Designing a minibinder against a Treponema DUF2493 protein

An arginine on a loop of the target, a DUF2493 domain-containing protein from Treponema, marks the site considered here. Around it lie a tyrosine, isoleucines and several lysines. The binder is a helical miniprotein of 92 residues. All complexes are modelled and all binding outcomes are predictions, not measurements.

Target sequence: MEEQKNIESLYKLMINGSRGIKDSKKIYDELEKIFAAHPDFILISGEARGVDSIAEEWAKSRNLPIEQHKPDWAKYGRGAGIIRNKEMILAADFVLIFWDGKSKGTKSVIDFCEKQGKPYKLSQVALMPHENK

Starting binder: SSEIKEKLRKKFEQLKKMRENPKNVSKKEFEDIDKSIDKSLKEYVMKRFGLSEEEAEKILNKVGVKEEPYSDFDEVKDDIEDTYEDLKKKKQ

Structure prediction before any mutation:
Amino acid sequence: MEEQKNIESLYKLMINGSRGIKDSKKIYDELEKIFAAHPDFILISGEARGVDSIAEEWAKSRNLPIEQHKPDWAKYGRGAGIIRNKEMILAADFVLIFWDGKSKGTKSVIDFCEKQGKPYKLSQVALMPHENK
Amino acid sequence: SSEIKEKLRKKFEQLKKMRENPKNVSKKEFEDIDKSIDKSLKEYVMKRFGLSEEEAEKILNKVGVKEEPYSDFDEVKDDIEDTYEDLKKKKQ
């Protein structure tokens, strides 16, 4: 008899990160750890620049599906990004967060994860204290 | 300058409250606060750096003030300052 594969909900990983974080190696390293445990996961992305874009490129290179959550700018205007982030957190099984240690936008994602009891991993990425001349 | 910044902090705090319970807020209310913040942000940038409205809009677009999930004005202000300094260096 052939094996019958059950259709299940795929593991959903949300990615989020502070504006300005561009350390692709650290982002890839964390994604690889989750991929090793969940080779079939769906990347939940808000289409933000930086972390989201880097993670999307990585997911595409591995033929992983990407679930994009676009902000509803027409309804919420400037509020759309924060509202979109809350929807993503609720949809995710796990949230991978890259924080520069000061971004209040990223802090709000952490706080909402804690409020909801959502499992997450925080990777604090030190910003360079000086620009290389 | 201090008065404009405090007005912007209050507007962003109002937006934060609206985002906490968005189902209780109309589309028009979001549109109104959005327009108010846009006007005040342009005014802040123009006065802070001595720029035209067009130049201020370019900075605000590069910062992504409509697209990024900024939680308060001070976070936006820091990115505005950084963006202006980067563009100033590039112009030289």
């Amino acid at each position: 008899m052939e094996e019958q594969k059950n259709i299940e909900s795929l593991y959903k990983l949300m990615i989020n990160g502070s504006r300005g974080i561009k350390d692709s190696k650290k982002i890839y390293d964390e994604l690889e750890k989750i991929f090793a445990a969940h080779p079939d996961f769906i990347l939940i992305s808000g289409e933000a620049r930086g972390v989201d874009s880097i993670a999307e490129e990585w997911a595409k290179s591995r033929n992983l599906p990407i679930e994009q959550h676009k902000p509803d700018w027409a309804k919420y205007g400037r509020g759309a990004g924060i509202i979109r982030n809350k929807e993503m957190i609720l949809a995710a099984d796990f949230v991978l967060i890259f924080w520069d240690g000061k971004s209040k936008g990223t802090k709000s994602v952490i706080d909402f994860c804690e409020k909801q009891g959502k499992p997450y991993k925080l990777s604090q990425v030190a910003l360079m204290p000086h620009e290389n001349k | 300058s201090s008065e404009i910044k405090e007005k912007l902090r209050k507007k962003f705090e109002q937006l934060k409250k609206m985002r906490e319970n968005p189902k209780n807020v109309s589309k028009k209310e979001f549109e109104d606060i959005d327009k108010s913040i846009d006007k005040s942000l342009k005014e802040y940038v123009m006065k802070r750096f001595g720029l035209s409205e067009e130049e201020a809009e370019k900075i605000l677009n590069k910062v992504g003030v409509k697209e990024e999930p900024y939680s308060d004005f001070d976070e936006v202000k820091d990115d505005i300052e950084d963006t202006y300094e980067d563009l100033k260096k590039k112009k030289q």

At the start, binder Asp34 and Asp38 form salt bridges with that arginine, target Arg78. Binder Arg19, Pro22 and Phe30 lie across the patch around target Tyr76, Ile82 and Ile83. Each step edits the parent, meaning the best design so far.

Does F30Q/E67I/E68N make the modelled association less stable? Yes, it does, and the parent stays. In the binder, Phe30 on helix 2 rests against target Tyr76, while loop residues Glu67 and Glu68 touch target Trp73 and pair with target Arg19, respectively. The variant has no reliable pose. Losing a ring or a charge could each matter, but this step cannot separate them.

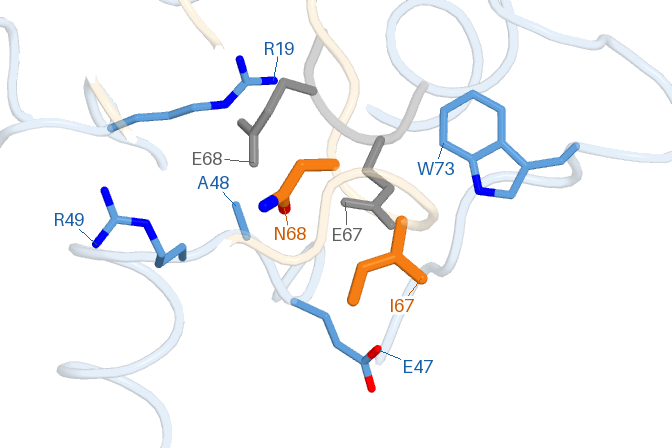
E68N and E67I near target Arg19, Arg49 and Trp73, with old side chains gray, new ones orange and target residues blue. Here and below, any dashes link polar atoms that lie close in one sampled model; the description keeps to bonds found in a majority of the models.

Does the S71E variant outperform the parent at binding? No, they are predicted to perform alike, so the edit is set aside. Binder Ser71, in the loop before helix 4, only grazes target Lys104 and Gly105. The longer glutamate reaches target Ser108 and hydrogen-bonds to it, with no evident benefit.

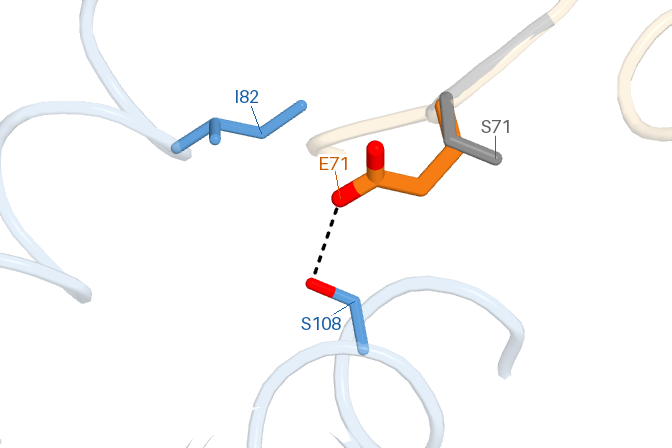
S71E near target Ile82 and Ser108, with the old binder overlaid on the new pose.

Could I4L weaken the interaction with the target? Unlikely; predicted binding stays similar, and the parent is kept. Neither side chain at this helix 1 position makes lasting contact with the target.

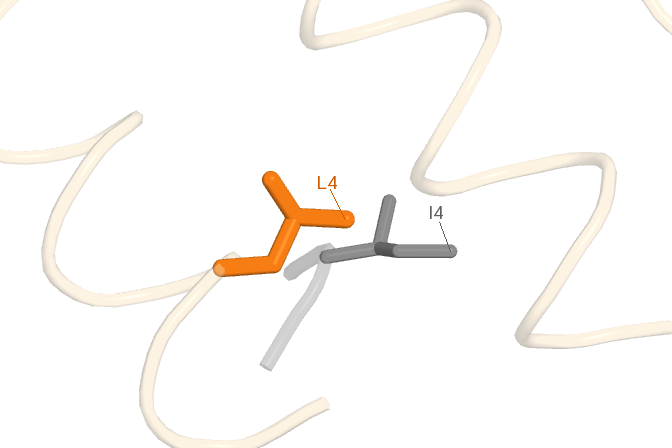
I4L, with no target residue close enough to draw.

Does P69G/S71E/D78E make the association less stable? No, it is predicted to become more stable, and this variant becomes the parent. Binder Pro69 lay against target Gly81 and Ile82, whereas Gly69 just brushes Ile82. The pose shifts, and binder Glu71 now rests on Ile82 and forms a salt bridge with target Lys86. Binder position 78, on helix 4, has no steady contact before or after. Elsewhere, binder Glu20 gains a salt bridge to target Lys115, while binder Leu15 leaves target Arg78. A more flexible loop may allow this arrangement, but no single edit can take the credit, and S71E alone made little difference.

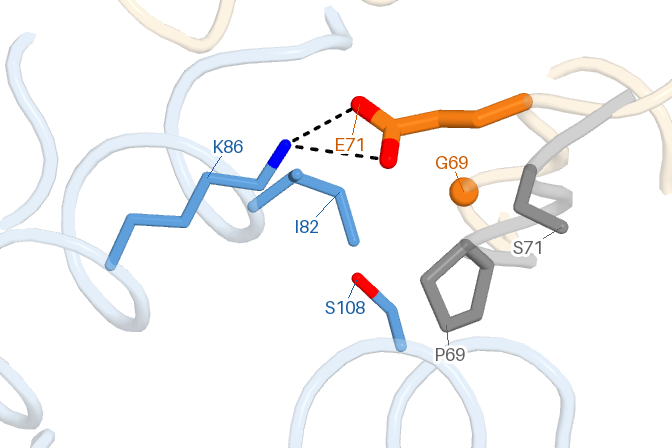
P69G and S71E near target Ile82, Lys86 and Ser108, with the old binder overlaid on the new pose.

Does E20Q outperform the parent? No, it underperforms in the prediction and is dropped. Binder Glu20, on helix 1, pairs with target Lys115, while glutamine only skims Lys86 and Lys115. The two side chains have nearly the same shape, which points to the missing charge.

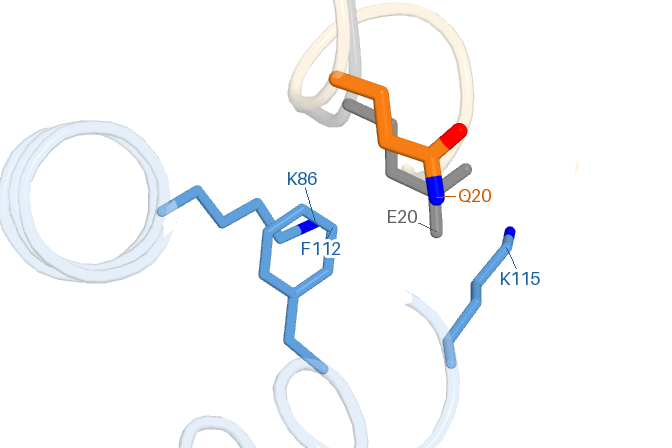
E20Q beside target Lys86, Phe112 and Lys115.

Could D38S weaken the interaction? Yes, it likely weakens it greatly, so the parent stands. Binder Asp38, on helix 2, forms a salt bridge with target Arg78. Serine is shorter and neutral, and with it the model finds no dependable placement for the binder.

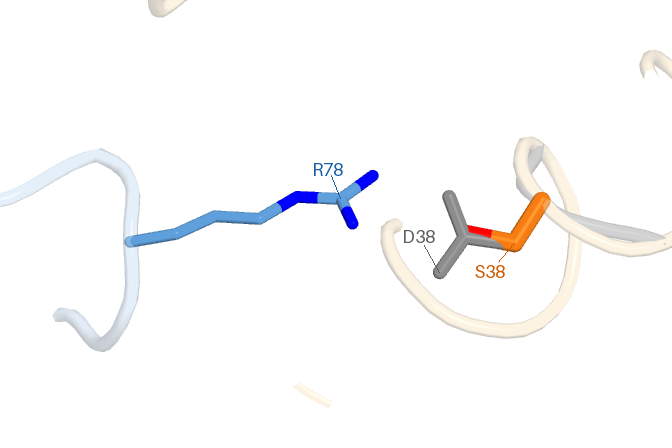
D38S near target Arg78, with the variant overlaid on the earlier pose.

Does E71L make the association less stable? Yes, the computed stability falls, and Glu71 is retained. Leucine keeps the contact with target Ile82 and adds Lys104, Gly105 and Ser108, but it cannot pair with Lys86. The pose moves, and binder Glu20 loses target Lys115 as well. The extra packing apparently does not repay the lost salt bridges.

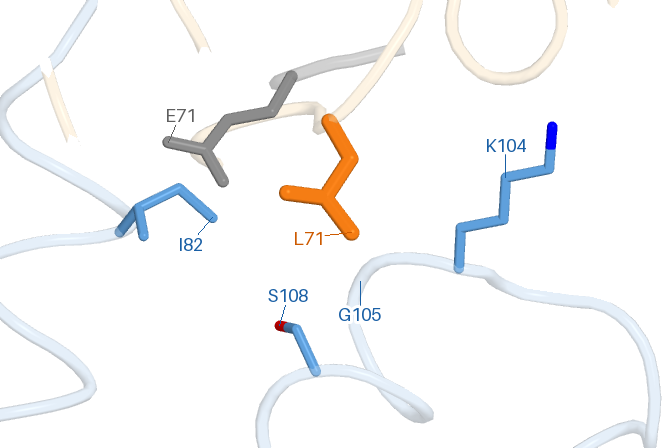
E71L among target Ile82, Lys104, Gly105 and Ser108, with the old binder overlaid on the new pose.

Does the F30W variant bind better than the parent? No, it is predicted to do far worse and is discarded. Binder Phe30 sits against target Tyr76 and Ile83. Tryptophan is also aromatic, yet yields no convincing pose, perhaps because its larger ring fits this patch poorly.

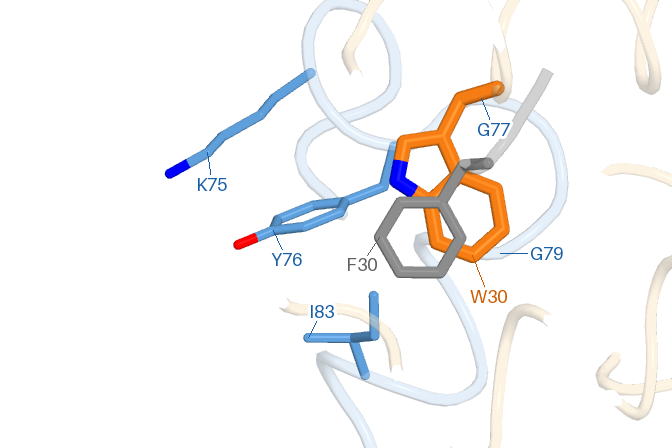
F30W near target Lys75, Tyr76 and Ile83.

Could E20L/E68M/G69D weaken the interaction? Yes, the prediction is much weaker, and none of these edits is kept. In the parent, binder Glu20 pairs with target Lys115, the backbone of binder Glu68 hydrogen-bonds to that of target Gly105, and binder Gly69 lies near target Ile82. The variant's placement is uncertain. Losing the charge at position 20 fits the E20Q result, though the loop edits may also contribute.

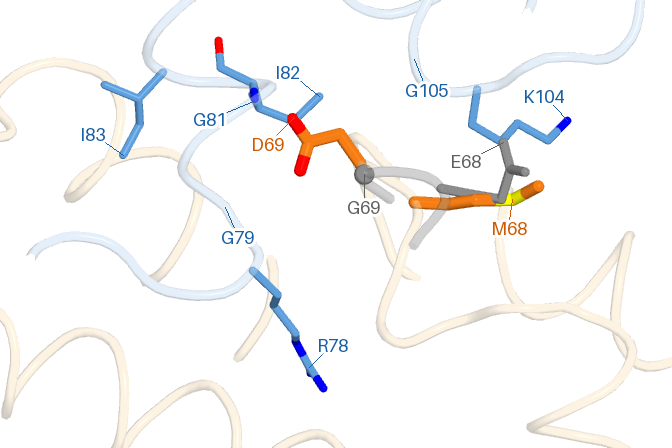
G69D and E68M near target Arg78, Ile82 and Gly105, with the variant overlaid on the earlier pose.

Does D34N make the association less stable? Yes, far less stable in the model, so the parent remains. Binder Asp34, a helical turn from Asp38, lies against target Arg78 and forms a salt bridge with it. Asparagine keeps the size but gives no reliable pose, suggesting that the arginine needs a negative charge here too.

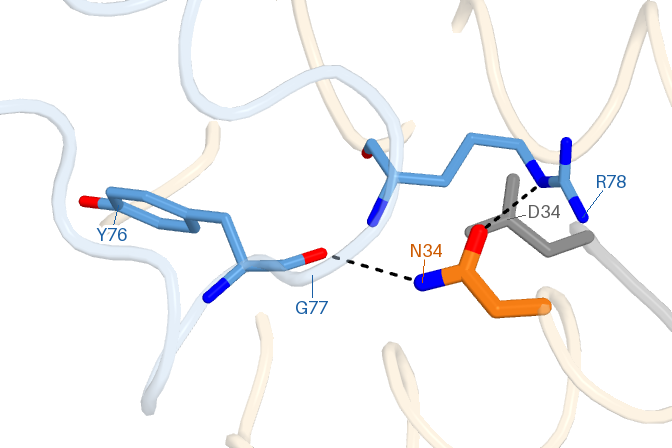
D34N beside target Tyr76, Gly77 and Arg78.

Does E75D outperform the parent? Yes, it is predicted to bind better and becomes the new parent. Binder Glu75, on helix 4, touches and pairs with target Lys107. Aspartate preserves that salt bridge and also rests against target Lys104. Meanwhile, binder Glu20 settles against target Phe112 and Lys115, although the backbone bond to target Gly105 disappears. The shorter acid may let the surfaces fit more snugly.

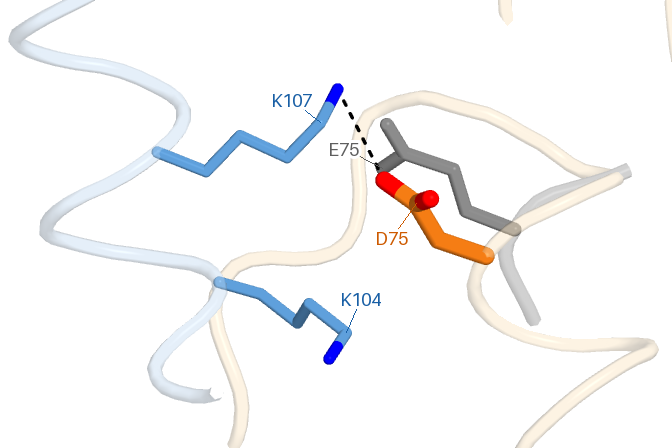
E75D beside target Lys104 and Lys107.

Could D38F weaken the interaction? Yes, a large loss is predicted, and the edit is rejected. A ring can in principle stack on arginine, but binder Phe38 makes no lasting target contact, so nothing replaces the salt bridge to target Arg78.

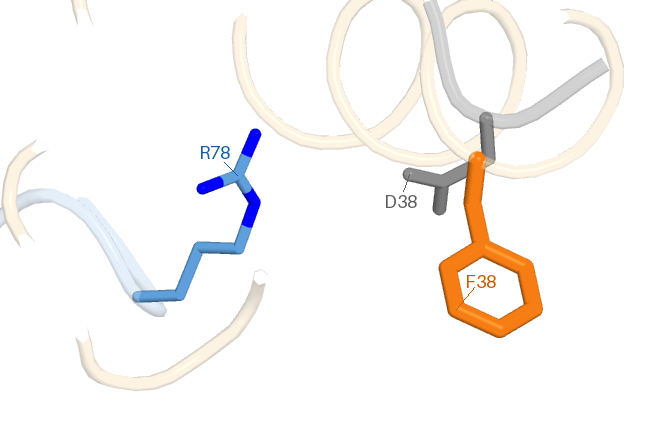
D38F near target Arg78.

Does D38N make the association less stable? Yes, predicted stability drops sharply, and Asp38 stays. Asparagine still hydrogen-bonds to target Arg78, but without the attraction of opposite charges. Serine, phenylalanine and asparagine differ widely in shape, so their shared lack of charge is the likeliest explanation.

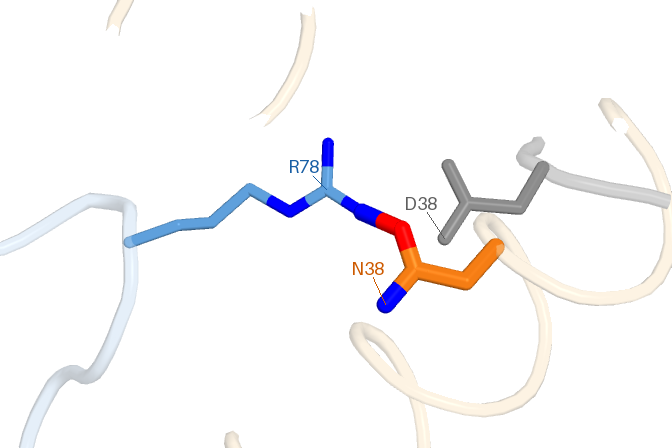
D38N beside target Arg78.

Does E20Q, made on the current parent, outperform it? No, it is again predicted to underperform and is left behind. Binder Glu20 now lies against target Lys86, Phe112 and Lys115, pairing with the last. Glutamine only grazes Lys86 and Phe112. Binder Glu78 picks up a salt bridge to target Lys104, apparently without making up the loss.

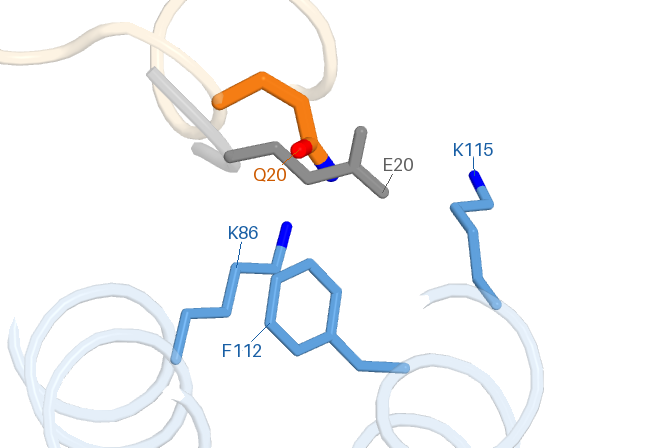
E20Q near target Lys86, Phe112 and Lys115.

Could D79Y weaken the interaction? Yes, it likely weakens it severely, and the parent is unchanged. Binder Asp79, on helix 4, pairs with target Lys104 in the parent. Tyrosine removes the charge and adds bulk, and either could explain why no trustworthy pose emerges.

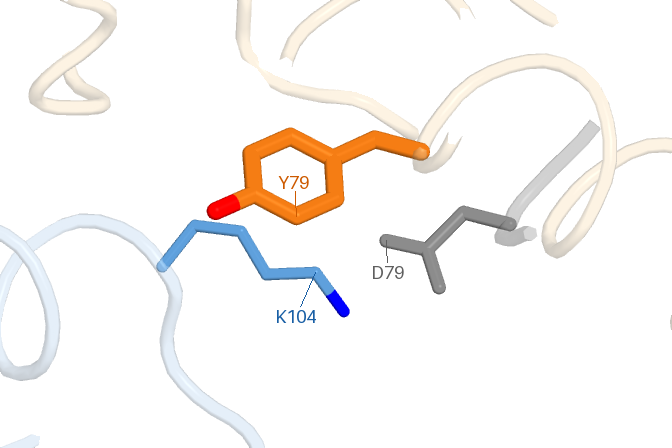
D79Y near target Lys104.

Does R19Y make the association less stable? No, the modelled association becomes more stable, and this variant takes over as parent. Binder Arg19, on helix 1, lies on target Ile82 and Ile83. Tyrosine covers both and extends to target Gly79. A neutral ring plausibly suits this nonpolar patch better than a positive charge on an already basic surface. Binder Gly69 also gains a backbone hydrogen bond to target Arg78, and binder Glu78 pairs with target Lys104.

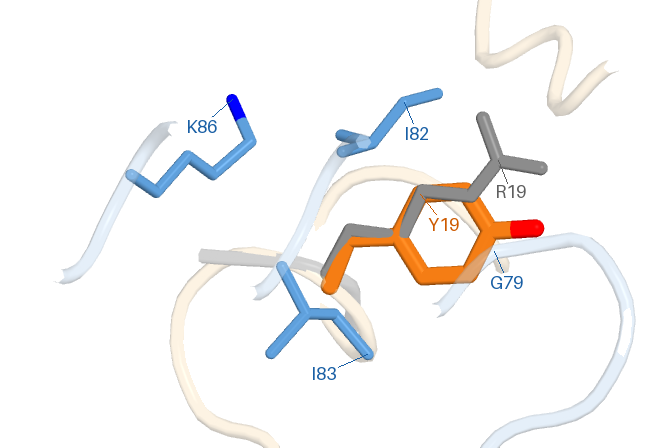
R19Y beside target Gly79, Ile82, Ile83 and Lys86.

Does F30K outperform the parent? No, its predicted binding is far poorer, so Phe30 is kept. Lysine still touches target Tyr76 but trades Ile83 for Lys75, bringing like charges together. The pose shifts, and binder Glu20 loses its salt bridge to target Lys115. Taken with F30W, this suggests that the position needs both nonpolar character and the right size.

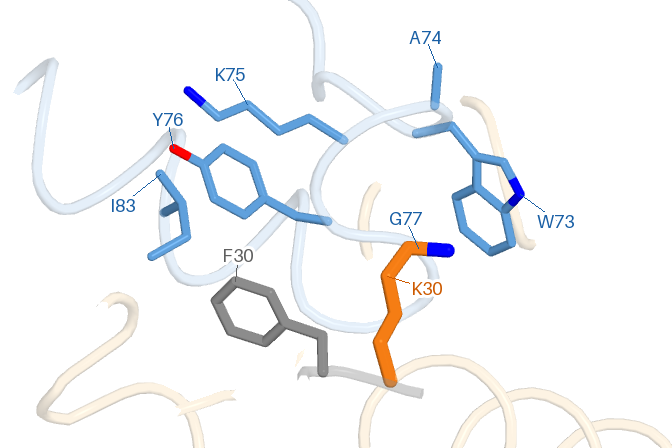
F30K near target Lys75, Tyr76 and Ile83.

Could E20V weaken the interaction? Yes, it is expected to weaken it greatly, and the edit is dropped. Binder Glu20 rests on target Lys86 and Phe112 and pairs with Lys115, whereas valine keeps no steady contact. Glutamine lacked only the charge; valine also lacks the reach and is less suited to a helix, which may explain the larger loss.

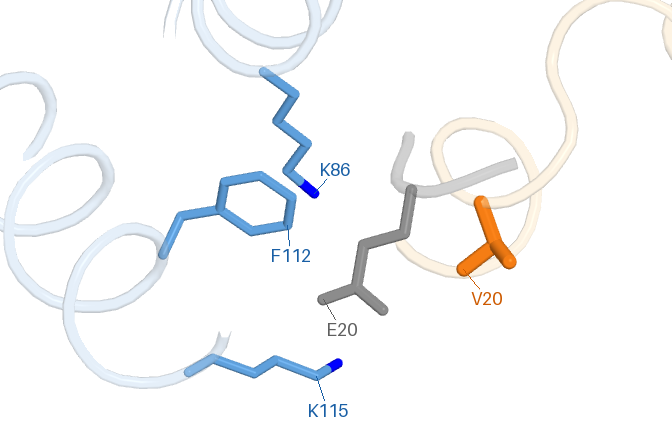
E20V near target Lys86, Phe112 and Lys115.

Does Y19F/P22H/D79P make the association less stable? Yes, much less so in the prediction, and the parent is retained. Binder Tyr19 covers target Gly79, Ile82 and Ile83, binder loop residue Pro22 touches target Tyr76 and Ile83, and binder Asp79 pairs with target Lys104. The variant finds no reliable pose. Proline removes that charge and could distort helix 4, but the effects of the separate edits are unknown.

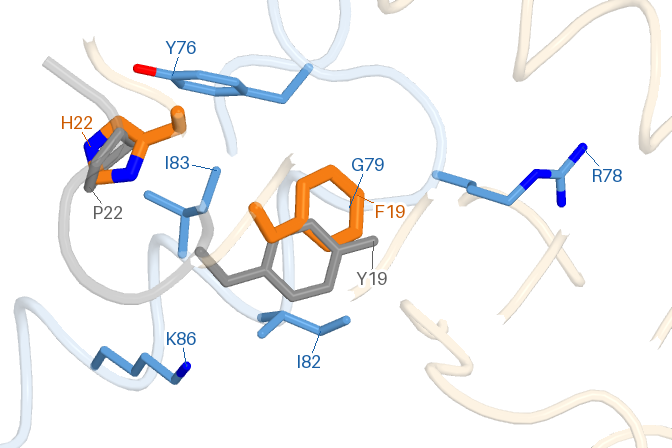
Y19F and P22H near target Tyr76, Gly79, Ile82 and Ile83.

The best design overall carries R19Y/P69G/S71E/E75D/D78E. It is predicted to bind far better than the starting binder, and its interface is modelled with confidence.

Final binder: SSEIKEKLRKKFEQLKKMYENPKNVSKKEFEDIDKSIDKSLKEYVMKRFGLSEEEAEKILNKVGVKEEGYEDFDDVKEDIEDTYEDLKKKKQ

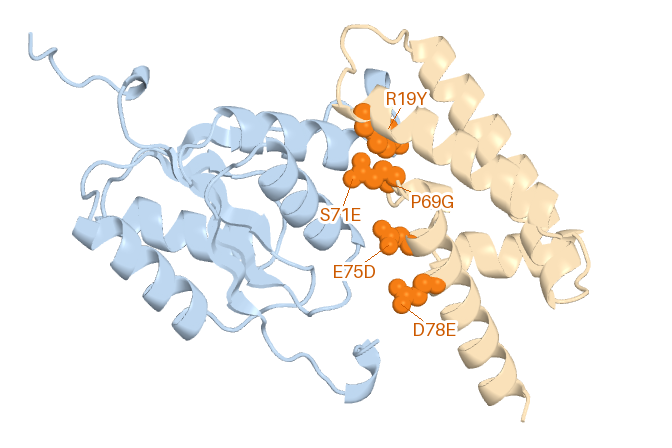
The final complex, with the target pale blue, the binder pale orange and side chains that differ from the start as orange spheres.

For this target, the predictions favor well-placed acids around a nonpolar patch. Target Arg78 is best met by aspartates at binder positions 34 and 38, with the backbones of binder Val65 and Gly69 adding hydrogen bonds. The target's lysines call for more acids on the binder: Glu20 for Lys115, Glu71 for Lys86, the short Asp75 for Lys107, and Asp79 for Lys104. Binder Glu78 also pairs with Lys104, though neither it nor Gly69 was introduced alone. Over target Tyr76, Ile82 and Ile83, the models favor binder Tyr19 and Phe30, with Pro22 alongside. They argue against neutralizing the acids at positions 20, 34 and 38, even with look-alike amides, against swapping Glu71 for leucine or Asp79 for tyrosine, and against a larger ring or a positive charge at position 30.